Researcher: How does the starting design, a 69-residue minibinder, sit on its target, an AraC family transcriptional regulator?

Target: MIKELEQFSIFGVSALTNAKFESDVKTSQIIPLWKNFHQILSTPSEIYSVYYDYKNTLDLENLEYKVCVGVKEKEKGEKVLIKEGKYMLFEDFGKPEIITPKLWQEIYKFFKNSNLQRKFETDFDFYTANKVQIYIGIKE

Starting design: MKIKDFISEETLKALVSVPVNGPWVYAATELFVKHKKGENKEIKPEDYKEVDENLDEFIDVLAEFQKKN

A model of the two together, with the target as the first chain:
């Protein structure tokens, strides 16, 4: 489902990573980022994970990017913008440890077989109680 | 019960199948700690020490699973 979003901010903690680091749980930078997030902010009900500052987007094995885990309300941490534009929404209900990797598999498969192109500006996960929503920025 | 007994092989396979594995690895560990606390119990700030301890164990389980598959 295609959504148009206005620009908004989140506030949280960020890390720089790449596709190679995140393919191995021992070198992951995202795992300790979530640990850091929970040390700074107590149990928020609505959490964003924003992927931004992409580099090497034409060579996915060398994809480099930043991740910010944060909340929409102004809190401690870095301000990160989710850019306005068109997004493809992928969502499901259930346990995030099951549905989130499933949704990302679906996303990779979809764009591999689609004429729609990823914009590679901002993409984000949105976690609520029993729902995960993943918004992928797309070109016009 | 250990976290390796809580997480199914199907879930392990899914967790290692994509390059972005951080958010759901931590989320799965939180769910395990919630499960141990019982139904209707919430994670509190003091529980994150236990979450962190179980996370280290879970990373080892995932790393072994990645080597085999």
């Amino acid at each position: 489902m295609i959504k148009e979003l206005e620009q908004f901010s989140i506030f949280g903690v960020s890390a720089l990573t790449n596709a190679k680091f995140e393919s191995d749980v021992k070198t992951s930078q995202i795992i300790p980022l979530w640990k850091n997030f929970h040390q700074i902010l107590s149990t928020p009900s609505e959490i964003y994970s924003v992927y931004y500052d992409y580099k090497n987007t034409l060579d996915l094995e060398n994809l480099e990017y930043k991740v910010c885990v944060g909340v929409k309300e102004k809190e401690k941490g870095e301000k990160v913008l989710i850019k306005e534009g068109k997004y493809m929404l992928f969502e499901d209900f259930g346990k995030p440890e099951i549905i989130t990797p499933k949704l990302w598999q679906e996303i990779y498969k979809f764009f591999k077989n689609s004429n729609l192109q990823r914009k590679f500006e901002t993409d984000f996960d949105f976690y609520t109680a029993n729902k995960v929503q993943i918004y992928i920025g797309i070109k016009e | 019960m250990k976290i390796k007994d809580f997480i199914s092989e199907e879930t392990l396979k899914a967790l290692v199948s994509v390059p972005v594995n951080g958010p759901w690895v931590y989320a799965a560990t939180e769910l395990f700690v919630k499960h141990k606390k019982g139904e209707n119990k919430e994670i509190k700030p003091e529980d994150y020490k236990e979450v962190d301890e179980n996370l280290d164990e879970f990373i080892d389980v995932l790393a072994e699973f990645q080597k085999k598959n």

Modeller: All structures and binding changes here are computed, not measured. The binder's second helix lays Pro23, Trp24, Val25 and Tyr26 across a surface including target Ile30, Ile31, Trp34 and Pro101. Its third helix runs from target His38 to Val25 and Lys26, while a loop reaches target Tyr108. Each variant is built on and compared with the reference, the best design so far.

Researcher: If we introduce Y48R, should we expect the binder to improve?

Modeller: No, expect no meaningful change. Binder Tyr48, in the third helix, packs against target His38 and hydrogen-bonds to it. Arginine keeps only the packing, and the reference stays.

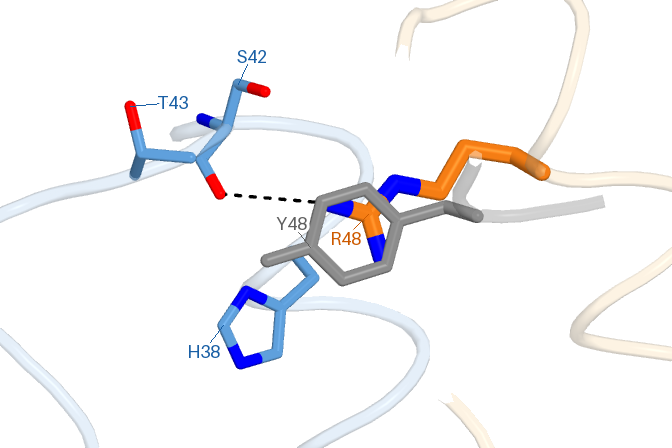
Y48R, with the old side chain gray, the new one orange, and target His38, Ser42 and Thr43 blue. Only one of the repeated predictions is pictured each time, with dashes for its possible hydrogen bonds; the discussion ignores those that don't recur across predictions.

Researcher: How does binding shift, if at all, with V18A?

Modeller: It isn't predicted to shift. Alanine gives up the loop valine's contacts with target Pro101, Trp104, Gln105 and Tyr108, while binder Trp24 gains target Tyr127. The loop contacts seem dispensable, but the mutation isn't kept.

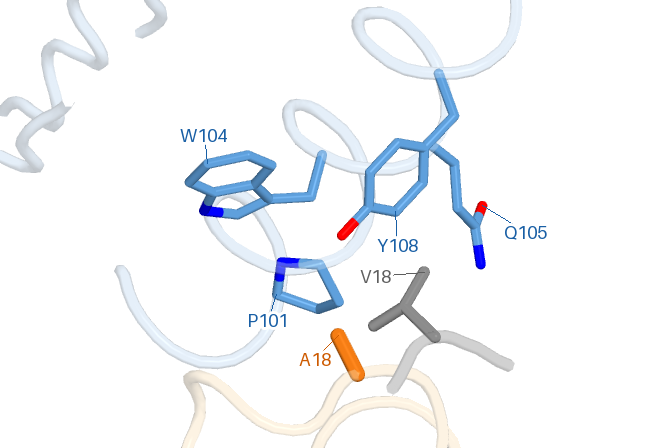
V18A beside target Pro101, Trp104, Gln105 and Tyr108.

Researcher: Characterise the binding outcome of A27K+Y48R.

Modeller: Improved predicted binding, making this the reference. In the second helix, Ala27 only grazes target Pro96, whereas the longer lysine lies against target Trp34. Binder Arg48 now hydrogen-bonds to target His38 and the Ser42 backbone. Since Y48R alone is neutral, Lys27 probably contributes, by itself or together with arginine.

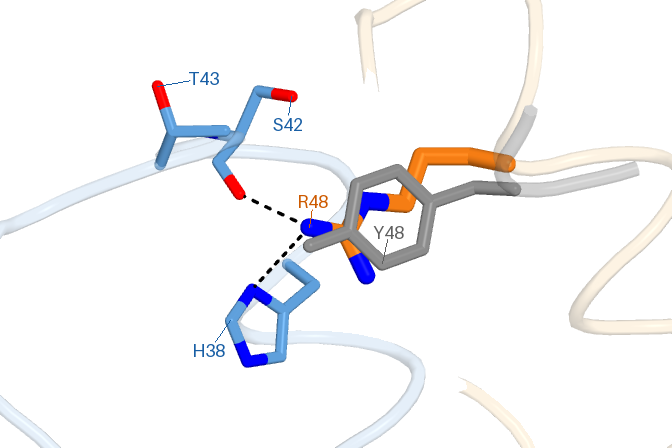
Y48R beside target His38, Ser42 and Thr43.

Researcher: Should we expect Y26H+L31Y to improve the binder?

Modeller: No, expect a decline. Binder Tyr26 spans target Trp34, Lys35 and His38, but the smaller histidine retains only Trp34. Binder position 31 trades a glancing contact with target Glu97 for packing against Lys95. The lost coverage may be responsible, though neither mutation is isolated.

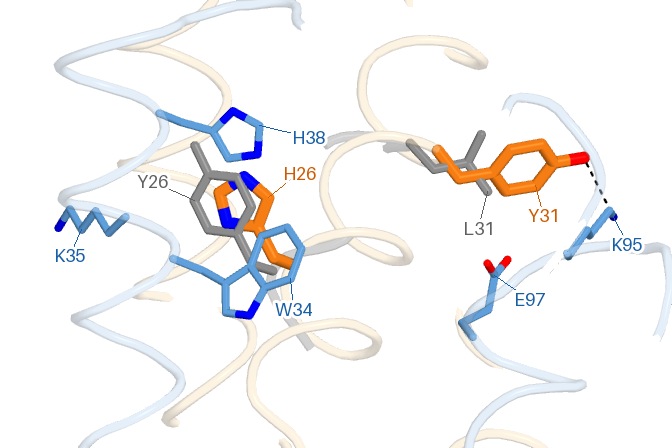
Y26H+L31Y beside target Trp34, Lys35, His38, Lys95 and Glu97.

Researcher: Can you tell me how binding shifts with W24N+L31K?

Modeller: It shifts sharply downward in the prediction. Binder Trp24 rests against target Glu97, Thr100 and Pro101, with Leu31 at the edge of Glu97. Making both polar may remove useful nonpolar surface, but the variant cannot be placed reliably, so its contacts are unknown.

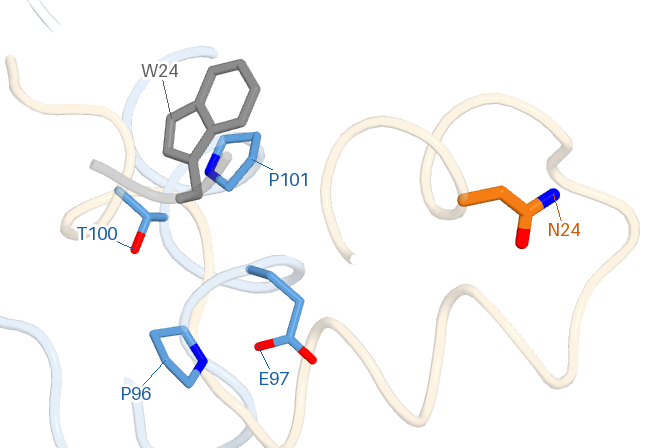
W24N laid onto the earlier design's pose, beside target Pro96, Glu97, Thr100 and Pro101.

Researcher: What is the binding outcome of T11E?

Modeller: Essentially unchanged, as modelled. This first-helix position keeps its contact with target Ile98. Glutamate adds a salt bridge to target Lys95 but approaches the like-charged Glu97, so attraction and repulsion may cancel.

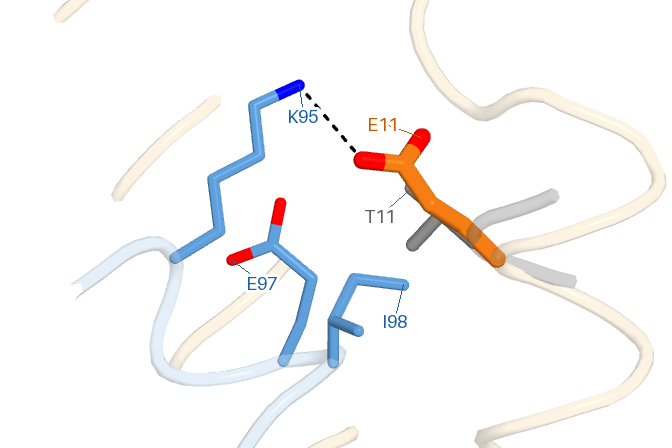
T11E beside target Lys95, Glu97 and Ile98.

Researcher: If we introduce V25L, should binding improve?

Modeller: No, a decline is expected. Both side chains touch target Ile31, but neighbouring contacts rearrange. Among other changes, binder Leu55 loses Ile31 as binder Ile59 gains it, and binder Tyr26 loses target Lys35. The larger leucine may crowd this shared patch.

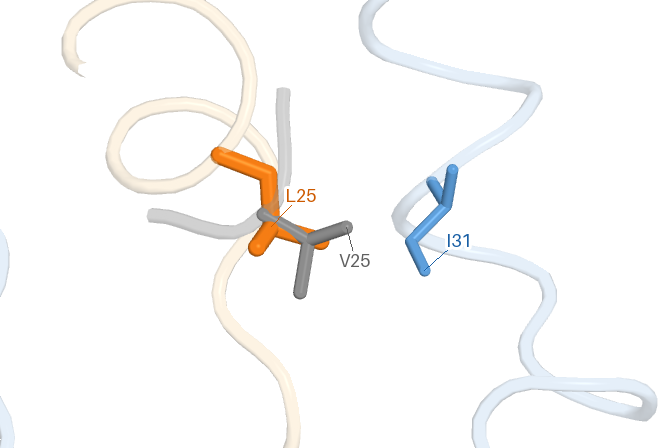
V25L beside target Ile31.

Researcher: Does binding shift with K27L+L62K?

Modeller: It is predicted to fall steeply, with no dependable placement. In the reference, binder Lys27 meets target Trp34, and Leu62 in the third helix meets target Val25. A charge beside that valine could be costly, but either mutation might be responsible.

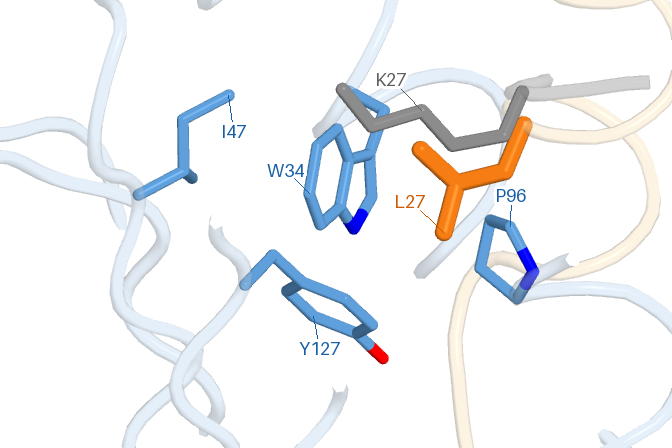
K27L beside target Trp34, Ile47, Pro96 and Tyr127.

Researcher: Characterise the outcome of D60G.

Modeller: Predicted binding is about the same. Glycine removes the third helix's salt bridge to target Lys26, and binder Ile59 loses that lysine too. The pairing may be worth little, as is common where water competes for charges. Asp60 stays.

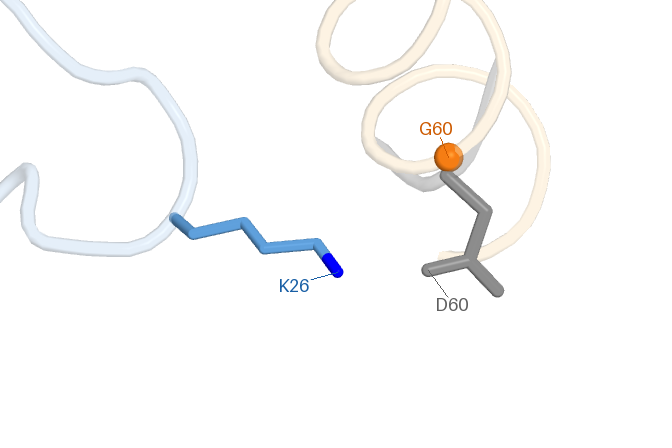
D60G beside target Lys26.

Researcher: Should we expect an improvement from L31Q?

Modeller: Yes, improvement is expected, and this becomes the reference. Binder Leu31 only brushes target Glu97, while glutamine packs against it, and binder Arg48 adds packing with target Ser42. A polar amide plausibly suits the charged edge better than leucine does.

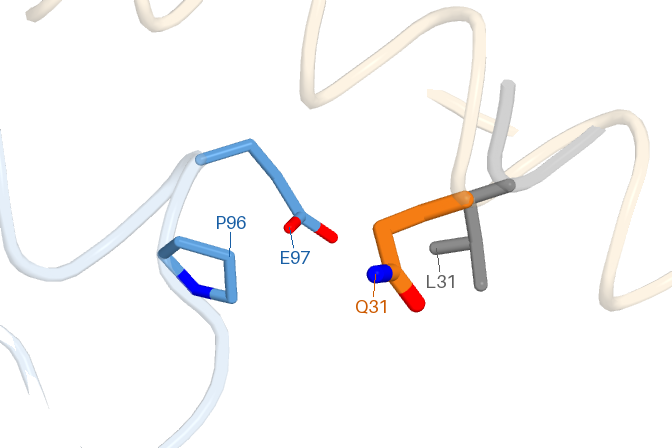
L31Q beside target Pro96 and Glu97.

Researcher: How does binding shift, if at all, with L55Y+L62H?

Modeller: Far downward in the prediction, leaving no trustworthy bound arrangement. Binder Leu55 sits against target Ile31 and Lys35, and Leu62 against target Val25. Rigid, more polar rings may fit this face of the third helix poorly, though their effects cannot be separated.

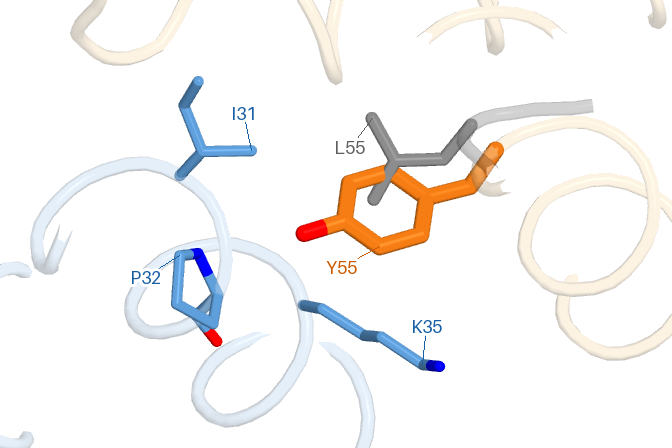
L55Y beside target Ile31, Pro32 and Lys35.

Researcher: Describe the binding outcome of I43Y+R48M.

Modeller: Greatly impaired, as modelled. Binder Ile43, in a loop, skims target Thr43, and tyrosine finds no lasting contact. Binder Met48 still touches target His38 but lacks arginine's hydrogen bonds to His38 and Ser42. That loss is a plausible cause, although the tyrosine may contribute.

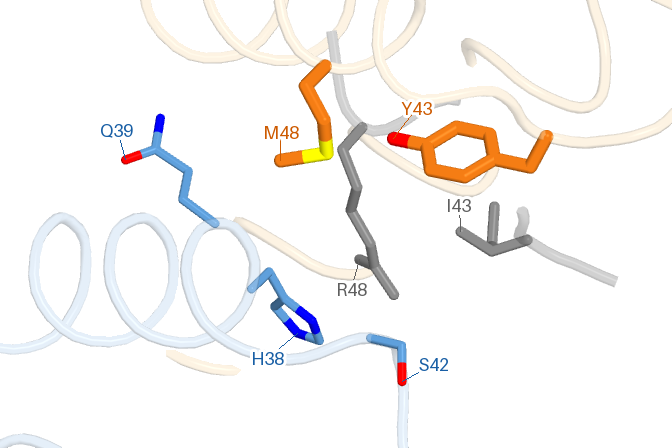
I43Y+R48M beside target His38, Gln39 and Ser42.

Researcher: If we introduce R48Y, should the binder improve?

Modeller: No, expect a decline. Tyrosine hydrogen-bonds to target His38 and touches Thr43, but loses Ser42. Arginine's advantage seems to depend on reaching Ser42, which would also explain why Y48R is neutral in the starting design, where it makes no such bond.

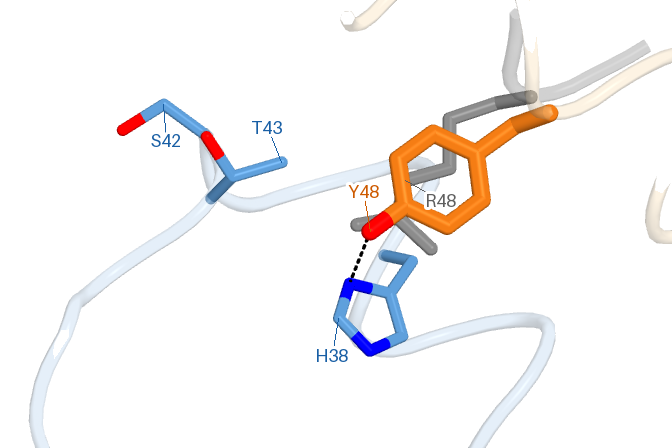
R48Y beside target His38, Ser42 and Thr43.

Researcher: Can you tell me how binding shifts with W24M?

Modeller: It shifts upward in the prediction, giving a new reference. Binder Trp24 contacts target Thr100, Pro101 and Trp104 at this stage. Methionine keeps Thr100 and settles against target Pro96, Glu97 and Tyr127, perhaps because a flexible chain fits where a rigid ring cannot. In the binder's loop, Pro19 gains target Glu22 and Val18 loses target Gln105.

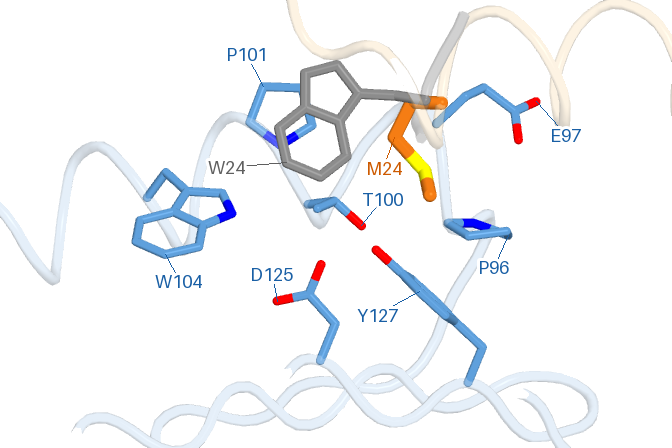
W24M beside target Pro96, Glu97, Thr100, Pro101, Trp104 and Tyr127.

Researcher: Characterise the binding outcome of G22P.

Modeller: Impaired predicted binding. At the start of the second helix, proline packs against target Ile30 and Ile31, which glycine hardly reaches, but binder Pro19 loses target Glu22. Glycine's backbone freedom may matter more than the added packing.

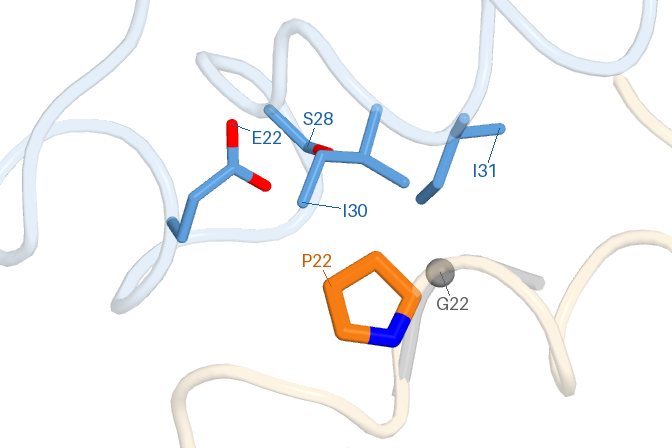
G22P beside target Glu22, Ser28, Ile30 and Ile31.

Researcher: Should we expect V18A+E53K to improve the binder?

Modeller: Yes, improvement is expected, and both enter the reference. Binder Val18 now touches target Ser23, a contact alanine loses. Position 53, in the third helix, has no stable target contact before or after, so the contacts don't explain the gain. V18A alone is neutral in a different background, which doesn't settle the credit here.

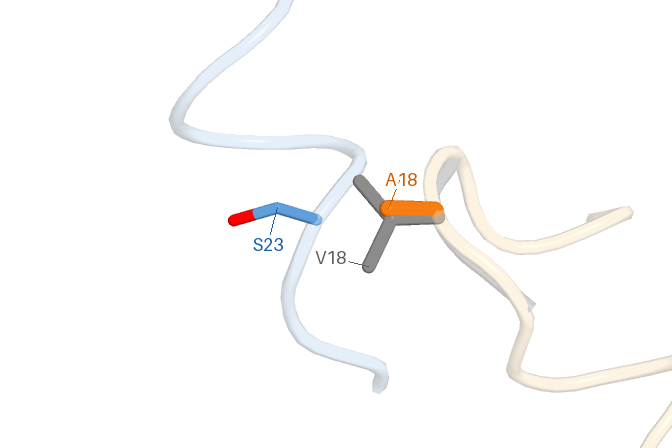
V18A beside target Ser23.

Researcher: Which way, if any, does binding shift with L55M?

Modeller: Sharply downward, as computed. Methionine keeps leucine's partners, target Ile31 and Lys35. Binder Asp56 gains a salt bridge to that lysine, while binder Arg48 loses its hydrogen bond to target His38. These changes hardly explain so large a drop, but leucine's branched shape may matter.

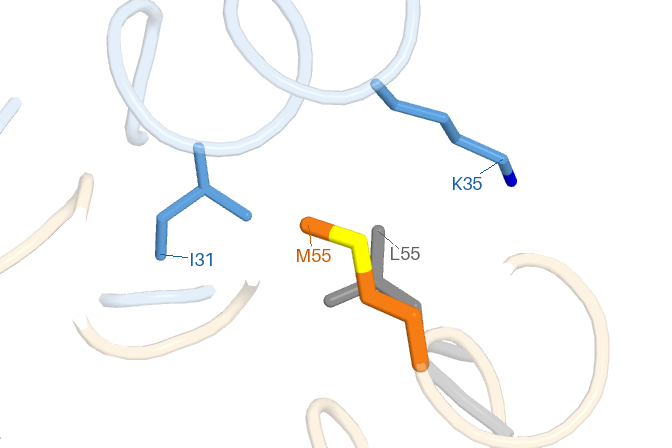
L55M beside target Ile31 and Lys35.

Researcher: What is the binding outcome of D56S?

Modeller: Severely impaired in the prediction, with no reliable pose. Binder Asp56, in the third helix, only grazes target Lys35, too little to explain this. Its negative charge may help by attracting that lysine from a distance.

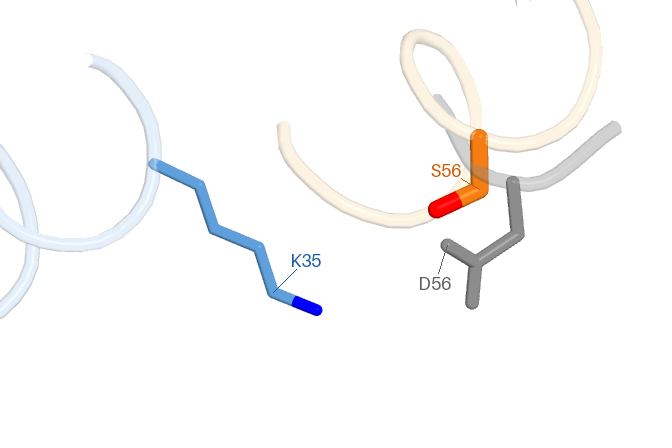
D56S laid onto the earlier design's pose, beside target Lys35.

Researcher: If we introduce P23I, should we expect improvement?

Modeller: No, expect a large decline. Isoleucine keeps proline's contacts with target Ile30 and Trp34 and adds Tyr127, while binder Lys27 loses target Pro96. Proline may set the geometry of the second helix's first turn, which extra contact cannot replace.

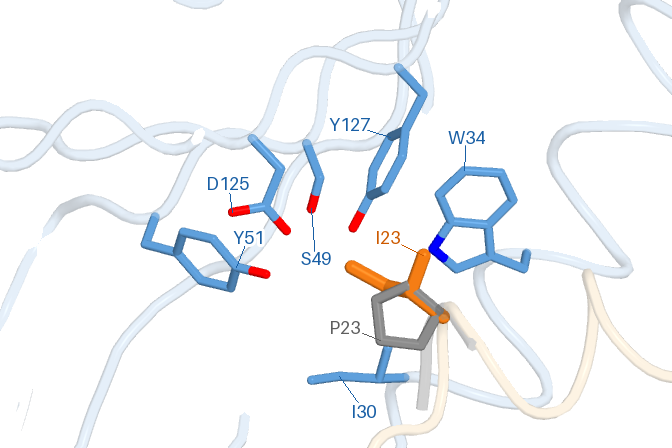
P23I beside target Ile30, Trp34, Tyr51 and Tyr127.

Researcher: Which design is best overall?

Modeller: The one carrying V18A+W24M+A27K+L31Q+Y48R+E53K. It is predicted to bind far better than the start, with a confidently modelled interface.

Final design: MKIKDFISEETLKALVSAPVNGPMVYKATEQFVKHKKGENKEIKPEDRKEVDKNLDEFIDVLAEFQKKN

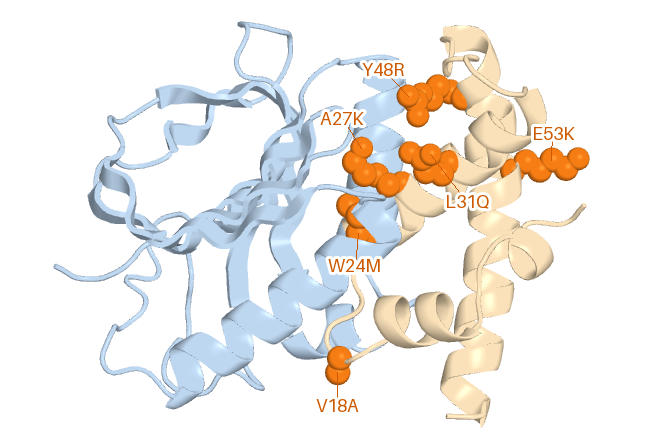
The final complex, with the target pale blue, the binder pale orange and side chains that differ from the start as orange spheres.

Researcher: What does this target want from a binder?

Modeller: The predictions favor closely fitted nonpolar side chains around target Ile30, Ile31 and Trp34, supplied by binder Pro23, Val25 and Leu55, with Tyr26 extending to target His38 and Leu62 covering target Val25. Around target Pro96, Glu97 and Tyr127, they favor a flexible methionine at binder position 24, a long lysine at 27 and a polar glutamine at 31. Binder Arg48 is preferred when it hydrogen-bonds to both target His38 and Ser42. The evidence for binder Tyr26, Lys27 and Leu62 comes only from paired mutations.

Binder positions 11, 18 and 60 appear tolerant of the mutations tried. The predictions argue for keeping binder Gly22 and Asp56 despite their faint contacts, and against reshaping positions 23, 25 or 55, where even a hydrophobic replacement that keeps the same target partners lowers expected binding.